Editing a nanobody against a DUF4248 protein

The target was a DUF4248 domain-containing protein from Runella.

Target sequence: MITDEKFVIKSYGKSELAALYGWHMKTLKRKMLYYGLEWPSDNVFTPKQVAQIVEKLGIPFSLFED

Starting nanobody (both chains numbered sequentially): QVQLQESGGGLVQAGGSLRLSCAASGRDSLINSMGWYRQAPGKERELVATITKHGNTKYADSVRGRFTIARDNAKNTVYLQMNSLNPEDTAVYYCNAKALDLLSGTIYSYWGQGTQVTVSS

Folding the sequences together gives this model.
């Protein structure tokens, strides 16, 4: 069974991506560092960085709520 | 395409334990997250626990400290160890797997057929 939801792998701002998880940026940073992901100096994540984040932390939780 | 096979449900007395298993097959290399949802009669289906292939977990508040999710990546199998069961845990438990197609951004959600867990008082 397949749901037809979308999450585009693209550049996201740090706070923008944290909001998709329902987190403050500090929480996103803590989770990323815990799993060995680098917290970049730029205010945005590249698409490659976003893919790495989703692989470790899972699909953003807001997408499960509709 | 991913197929999910659940096992381990049944009847147990309050305070007891059960271990659920869910094995994924097919195109399972694309799976981002696996986990368990449950639905009791007359209630909405709710998240119980999820785990990514790299071990990030999330639990419902109602099961924290009593249930543990674990994943065997070599077998693409997740386990839910359920301890200190009480009658409110009675529900059909559904295995779920989510995959993200990086090119299209589509989230594919795969469900098992469900396994009944019944906790008697």
């Amino acid at each position: 069974m397949i749901t037809d939801e979308k999450f585009v792998i693209k550049s996201y701002g740090k706070s923008e991506l944290a909001a998709l998880y329902g987190w403050h940026m500090k929480t996103l940073k803590r989770k990323m560092l815990y799993y060995g992901l680098e917290w970049p100096s730029d205010n945005v994540f590249t698409p490659k960085q976003v893919a790495q984040i989703v692989e470790k932390l899972g699909i953003p939780f807001s997408l499960f709520e509709d | 395409q991913v197929q999910l096979q659940e096992s381990g449900g049944g009847l147990v007395q309050a305070g007891g334990s059960l271990r659920l298993s869910c094995a994924a097959s097919g195109r399972d290399s694309l799976i981002n997250s696996m986990g368990w949802y449950r639905q009791a009669p007359g209630k909405e289906r709710e998240l119980v626990a999820t785990i990514t292939k790299h071990g990030n977990t999330k639990y419902a508040d109602s099961v924290r400290g009593r249930f543990t999710i674990a994943r065997d990546n070599a077998k693409n199998t997740v386990y839910l160890q359920m301890n200190s069961l009480n009658p409110e845990d009675t529900a059909v438990y559904y295995c779920n797997a989510k995959a993200l197609d990086l090119l299209s951004g589509t989230i594919y959600s795969y469900w098992g057929q469900g396994t009944q867990v019944t906790v008697s008082s």

All structures and outcomes below are computed predictions, untested by experiment.

1. The binder edit p.Gly105Leu ranked far better than the start and became the template for further edits. The start had no reliable placement, whereas Leu105, in CDR3, made a backbone hydrogen bond with target Ile9 and lay against target Pro47 and Lys48. Glycine can form the same bond, so leucine probably helped by adding nonpolar surface and restraining the loop.

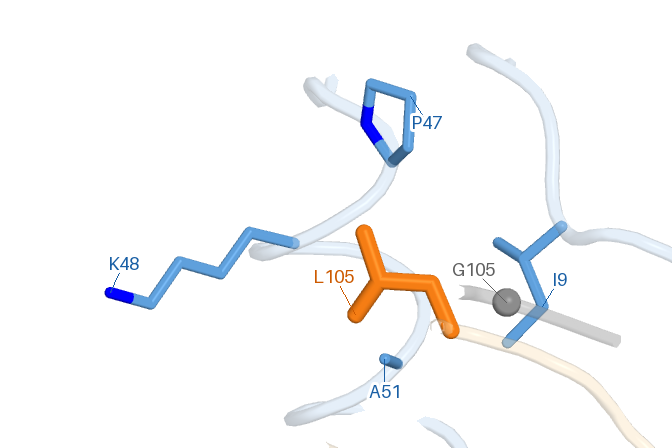
Binder p.Gly105Leu (old gray, new orange) with target Ile9, Pro47, Lys48 and Ala51 (blue), the old binder superposed on the new pose. The close-ups each come from a single predicted structure, whose polar contacts are dashed; a bond that most other predictions lack is treated as absent in the text.

2. With p.Asn32Tyr in CDR1, the modelled interface deteriorated sharply, and the template was kept. Binder Asn32 had hydrogen-bonded to the backbone of target Glu55 and Ile59; the variant could not be placed reliably. In this background, a large ring apparently could not replace the small amide.

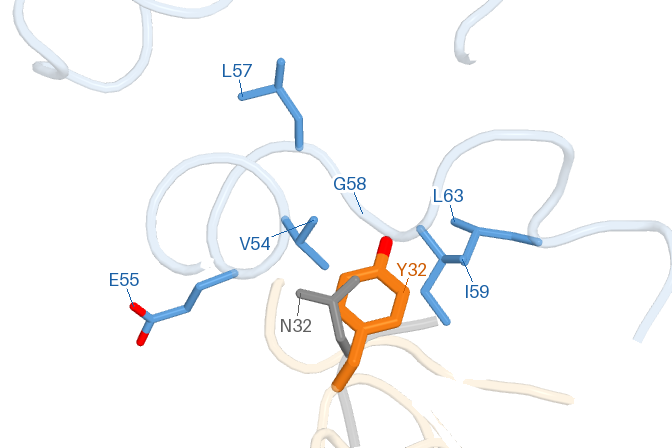
Binder p.Asn32Tyr with target Glu55, Gly58 and Ile59.

3. The variant p.Ser33Asp + p.Asn56Glu + p.Thr106Ile came out ahead in the prediction and became the template. Binder Asp33 kept serine's hydrogen bond to the target Ile59 backbone, Glu56 in CDR2 turned a glancing contact with target Tyr35 into a hydrogen bond, and Ile106 still touched target Lys6. Glutamate's longer reach may have helped, but no edit was isolated.

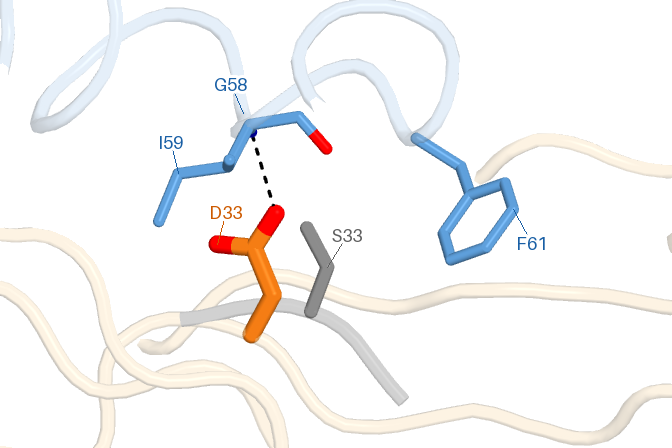
Binder p.Ser33Asp with target Gly58, Ile59 and Phe61.

4. Together, p.Asp33Ala + p.Tyr108Phe + p.Tyr110Phe were predicted to destabilize the complex greatly and were dropped. Binder Ala33, having no polar side chain, lost the bond to target Ile59. In CDR3, Phe108 stayed against target Lys6, but Phe110 only grazed target Asp4. Either loss could have mattered.

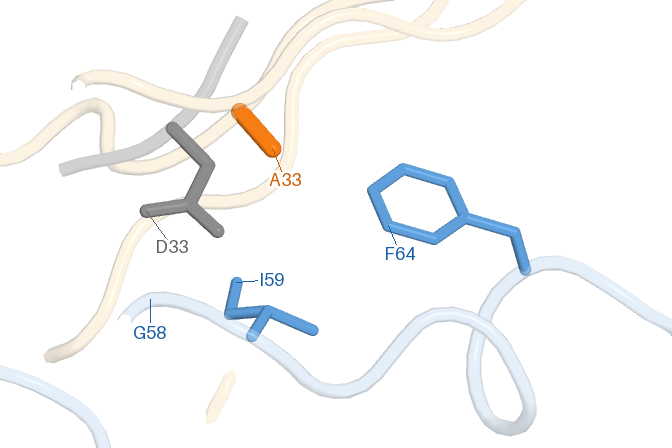
Binder p.Asp33Ala with target Gly58, Ile59 and Phe64.

5. The combination p.Asn32Pro + p.Asp33Leu + p.Ile106Thr ranked far worse than the template. Binder Pro32 and Leu33 both touched target Ile59, but these positions lost their hydrogen bonds to the target backbone, and the pose shifted. Binder Thr106 added contact with target Val8, evidently too little to compensate.

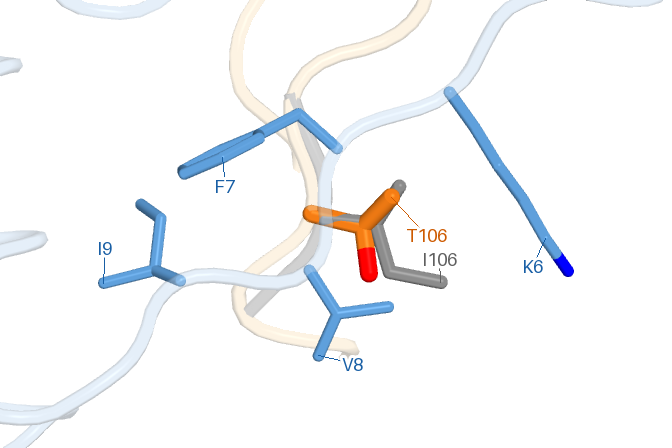
Binder p.Ile106Thr with target Lys6 and Val8.

6. Tried on the current template, p.Asn32Tyr came out far behind in the prediction. The ring lay against target Val54, Glu55 and Ile59 but gave up asparagine's hydrogen bond to the target Glu55 backbone. The binder shifted, losing framework contacts with target Phe61 and Ile2, which suggested that accommodating the ring here had costs elsewhere.

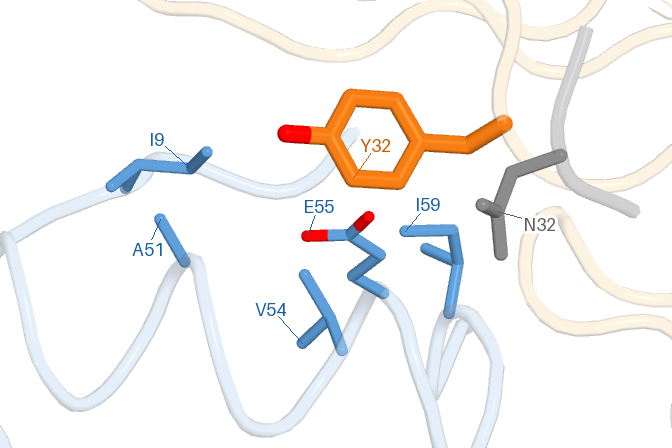
Binder p.Asn32Tyr with target Val54, Glu55 and Ile59.

7. With p.Asn32Ile + p.His54Leu + p.Leu105Gly, the modelled interface deteriorated severely, and the template stood. The edits removed two polar side chains bonded to target Glu55, along with the leucine resting on target Ile9, Pro47 and Lys48. No dependable pose remained to show which loss mattered most.

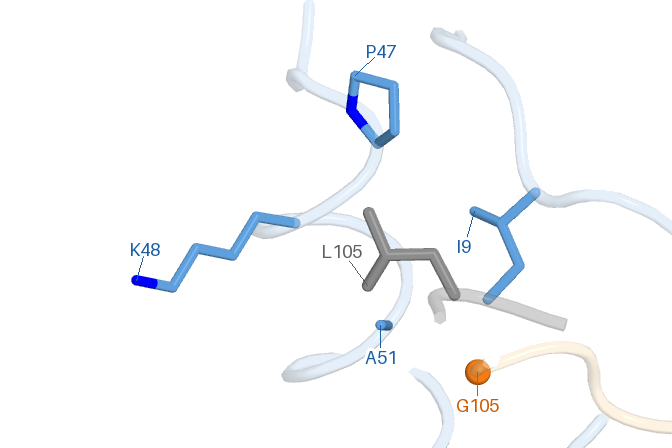
Binder p.Leu105Gly, superposed on the earlier pose, with target Ile9, Pro47 and Lys48.

8. The variant p.His54Trp + p.Ile107Val + p.Tyr110Arg ranked far worse and was discarded. Binder His54 had hydrogen-bonded to target Glu55, Ile107 had nestled among target Phe7, Ile9, Ile59 and Phe64, and Tyr110 had met target Asp4. Valine may have underfilled that hydrophobic patch, but the variant's placement was too uncertain to tell.

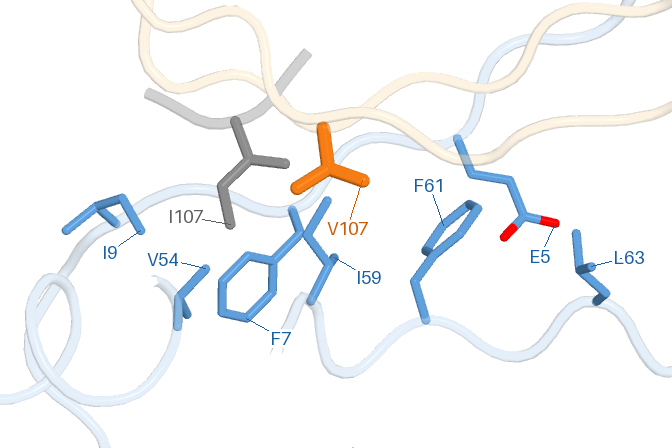
Binder p.Ile107Val with target Phe7, Ile9 and Ile59.

9. The edits p.Asp33Gly + p.Leu102Val + p.Ser109Gly came out behind the template in the prediction. Binder Gly33 lost the bond to target Ile59, and Val102 no longer reached target Ala51. Binder Gly109 kept its backbone bond with target Glu5 but lost contact with target Phe64. Each smaller residue thus gave something up.

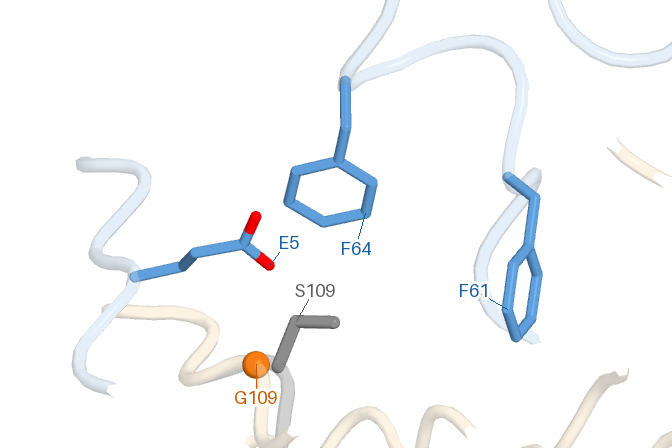
Binder p.Ser109Gly with target Glu5, Phe61 and Phe64.

10. The set p.His54Leu + p.Leu105Gly + p.Ile107Leu was predicted to destabilize the complex strongly and was not kept. The binder sat differently: its residue 105 paired with target Phe7 instead of Ile9, and its residue 107 with target Glu5 instead of Phe7. CDR3 had slipped along the target strand, suggesting that side chains set the register of this backbone pairing.

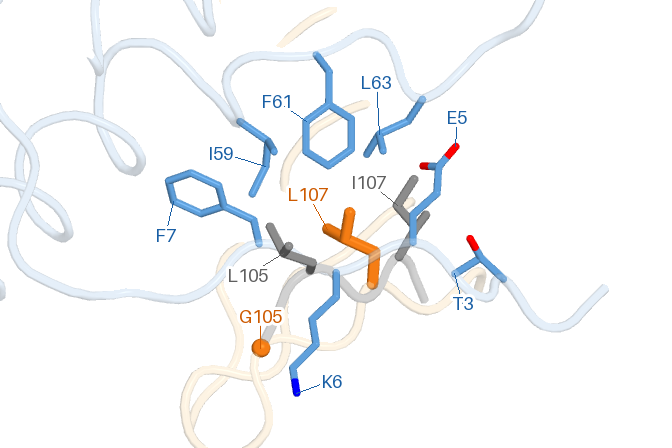
Binder p.Leu105Gly + p.Ile107Leu with target Glu5, Phe7 and Ile59, the old binder superposed on the new pose.

11. With p.Ser29Phe + p.Asn32Tyr + p.Leu103Glu, the modelled interface improved, giving a new template. None of the new residues touched the target consistently, although binder Asp33, Leu47 and Thr50 gained contact with target Phe61. The contacts did not explain why Tyr32 was tolerated here; an indirect effect on loop shape is possible.

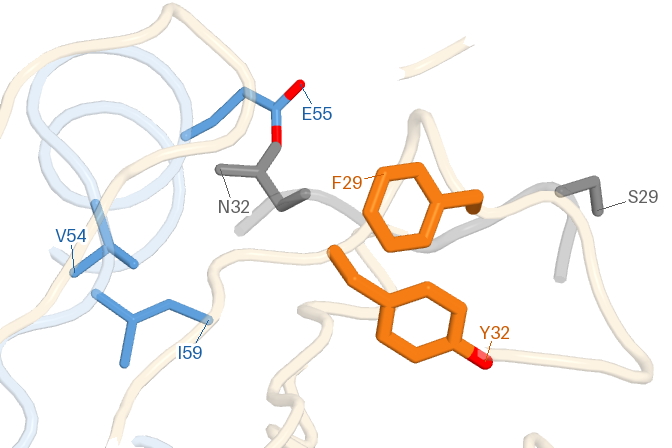
Binder p.Ser29Phe + p.Asn32Tyr with target Val54, Glu55 and Ile59.

12. The variant p.Thr52Gln + p.Lys98Ile + p.Tyr108Glu ranked far worse than that template. The edited positions largely kept their partners and offered little explanation. Elsewhere, binder Lys53 lost a salt bridge with target Glu55. Making CDR3 more negative may have been unfavorable near target Asp4 and Glu5.

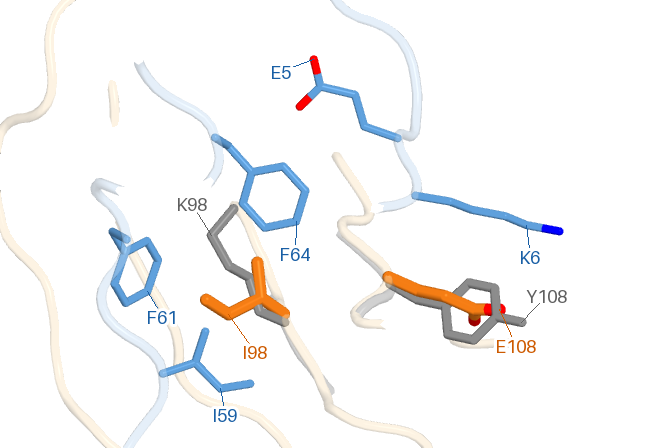
Binder p.Lys98Ile + p.Tyr108Glu with target Lys6, Ile59, Phe61 and Phe64.

13. In the prediction, p.Lys98Glu + p.Leu100Val + p.Leu105Phe came out far behind, leaving the template unchanged. Binder Glu98 lost lysine's contacts with target Phe61 and Phe64, and Val100 lost target Ala51. The bulkier binder Phe105 touched more of the target but lacked the backbone bond with target Ile9, and the pose shifted.

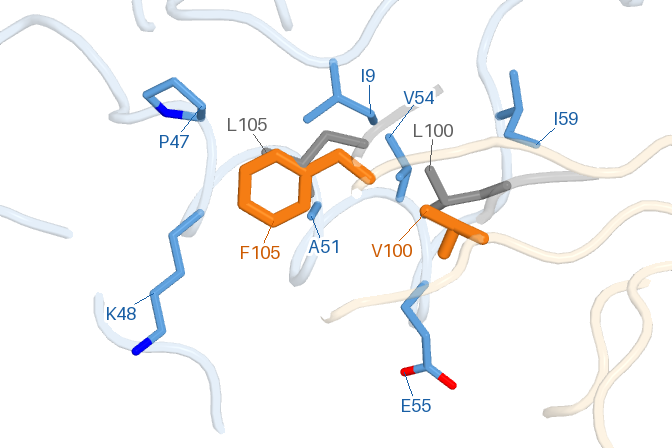
Binder p.Leu100Val + p.Leu105Phe with target Ile9, Pro47, Ala51 and Val54.

14. On its own, p.Asp33Leu was predicted to destabilize the complex greatly and was rejected. Binder Asp33 had hydrogen-bonded to the target Ile59 backbone and lain against target Ile59 and Phe61; leucine merely brushed the former. The site therefore appeared to suit a compact polar group despite its hydrophobic neighbors.

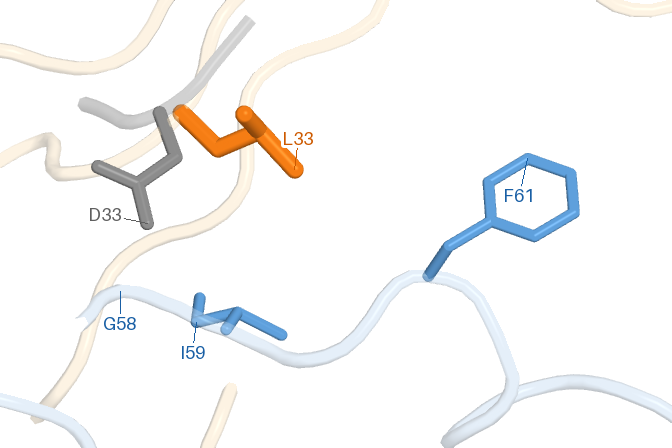
Binder p.Asp33Leu with target Gly58, Ile59 and Phe61.

15. After p.Leu102Pro + p.Leu105Thr + p.Ser109Val, the modelled interface deteriorated sharply relative to the template. Backbone pairing survived, but binder Pro102 lost target Ala51, Thr105 traded target Pro47 for Lys48 and Ala51, and binder Val109 lost target Phe64. Pairing alone was apparently insufficient.

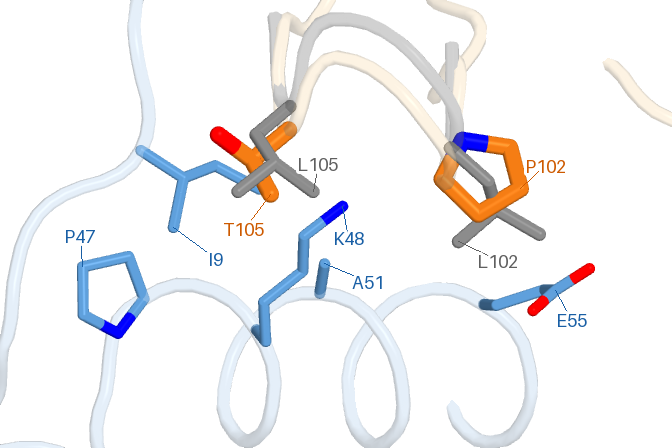
Binder p.Leu102Pro + p.Leu105Thr with target Pro47, Lys48, Ala51 and Glu55.

16. The combination p.Lys58Ile + p.Asn96Asp + p.Leu100Val ranked worse and was set aside. Binder Lys58, with its long chain and terminal amine, had lain against target Trp23 and hydrogen-bonded to the target Tyr21 backbone; isoleucine did neither. Binder Val100 exchanged target Ile9 for Ile59, while binder Asp96 lost only a marginal contact with target Phe61.

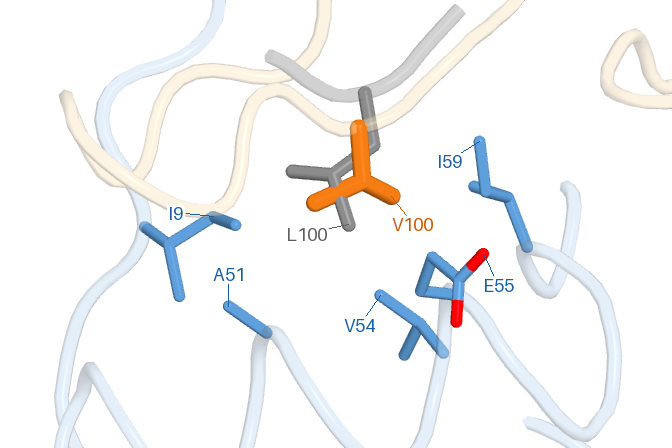
Binder p.Leu100Val with target Ile9, Ala51, Val54 and Ile59.

17. The edits p.Ile107Leu + p.Tyr108Val + p.Tyr110Glu came out far behind the template in the prediction. Binder Leu107 kept its backbone bond with target Phe7 but lost target Phe64. Replacing the tyrosines removed their contacts with target Lys6 and Asp4, and the latter may also have repelled the new glutamate.

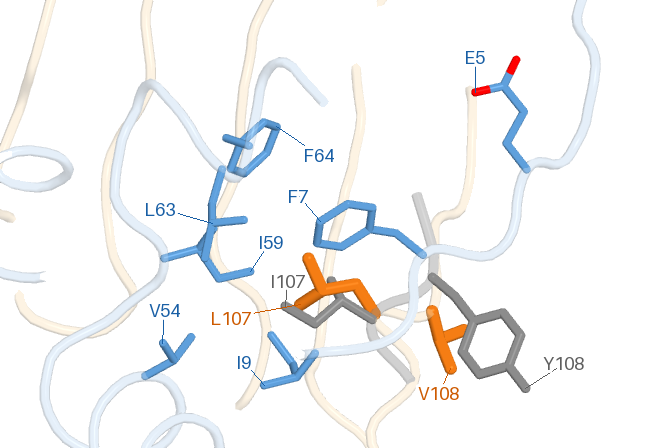
Binder p.Ile107Leu + p.Tyr108Val with target Phe7, Ile9, Ile59 and Phe64.

The best design was variant 11, which also carried the edits of variants 1 and 3 and ranked far better than the start.

Final nanobody: QVQLQESGGGLVQAGGSLRLSCAASGRDFLIYDMGWYRQAPGKERELVATITKHGETKYADSVRGRFTIARDNAKNTVYLQMNSLNPEDTAVYYCNAKALDLESLIIYSYWGQGTQVTVSS

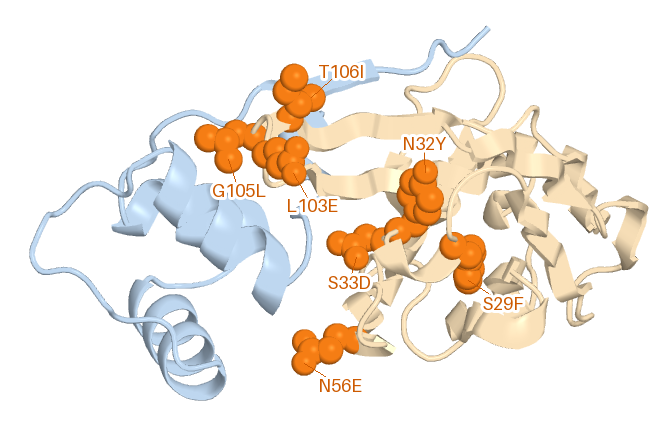
The final complex, with the target pale blue, the binder pale orange and side chains differing from the start as orange spheres.

Overall, the predictions favored a CDR3 that paired with the target's strand, joining the backbones of binder Leu105, Ile107 and Ser109 to target Ile9, Phe7 and Glu5. Medium-sized aliphatic side chains at binder positions 100, 102, 105 and 107 covered the adjoining nonpolar surface, while binder Tyr108 and Tyr110 met target Lys6 and Asp4. Binder Lys98, Tyr37, Leu47 and Thr50 gathered around target Phe61.

The predictions also favored a small hydrogen-bonding residue at binder position 33 for the target Ile59 backbone, polar Lys53 and His54 facing target Glu55, and a lysine at binder position 58 reaching target Tyr21 and Trp23. Single edits supported the choices at positions 33 and 105; the others rested on combined edits or contacts alone.

Disfavored variants made binder position 33 nonpolar, shortened the contacting CDR3 side chains, or replaced binder Lys98 or His54. Tyrosine at binder position 32 was disfavored alone and tolerated only alongside Phe29 and Glu103, so its effect depended on the surrounding sequence.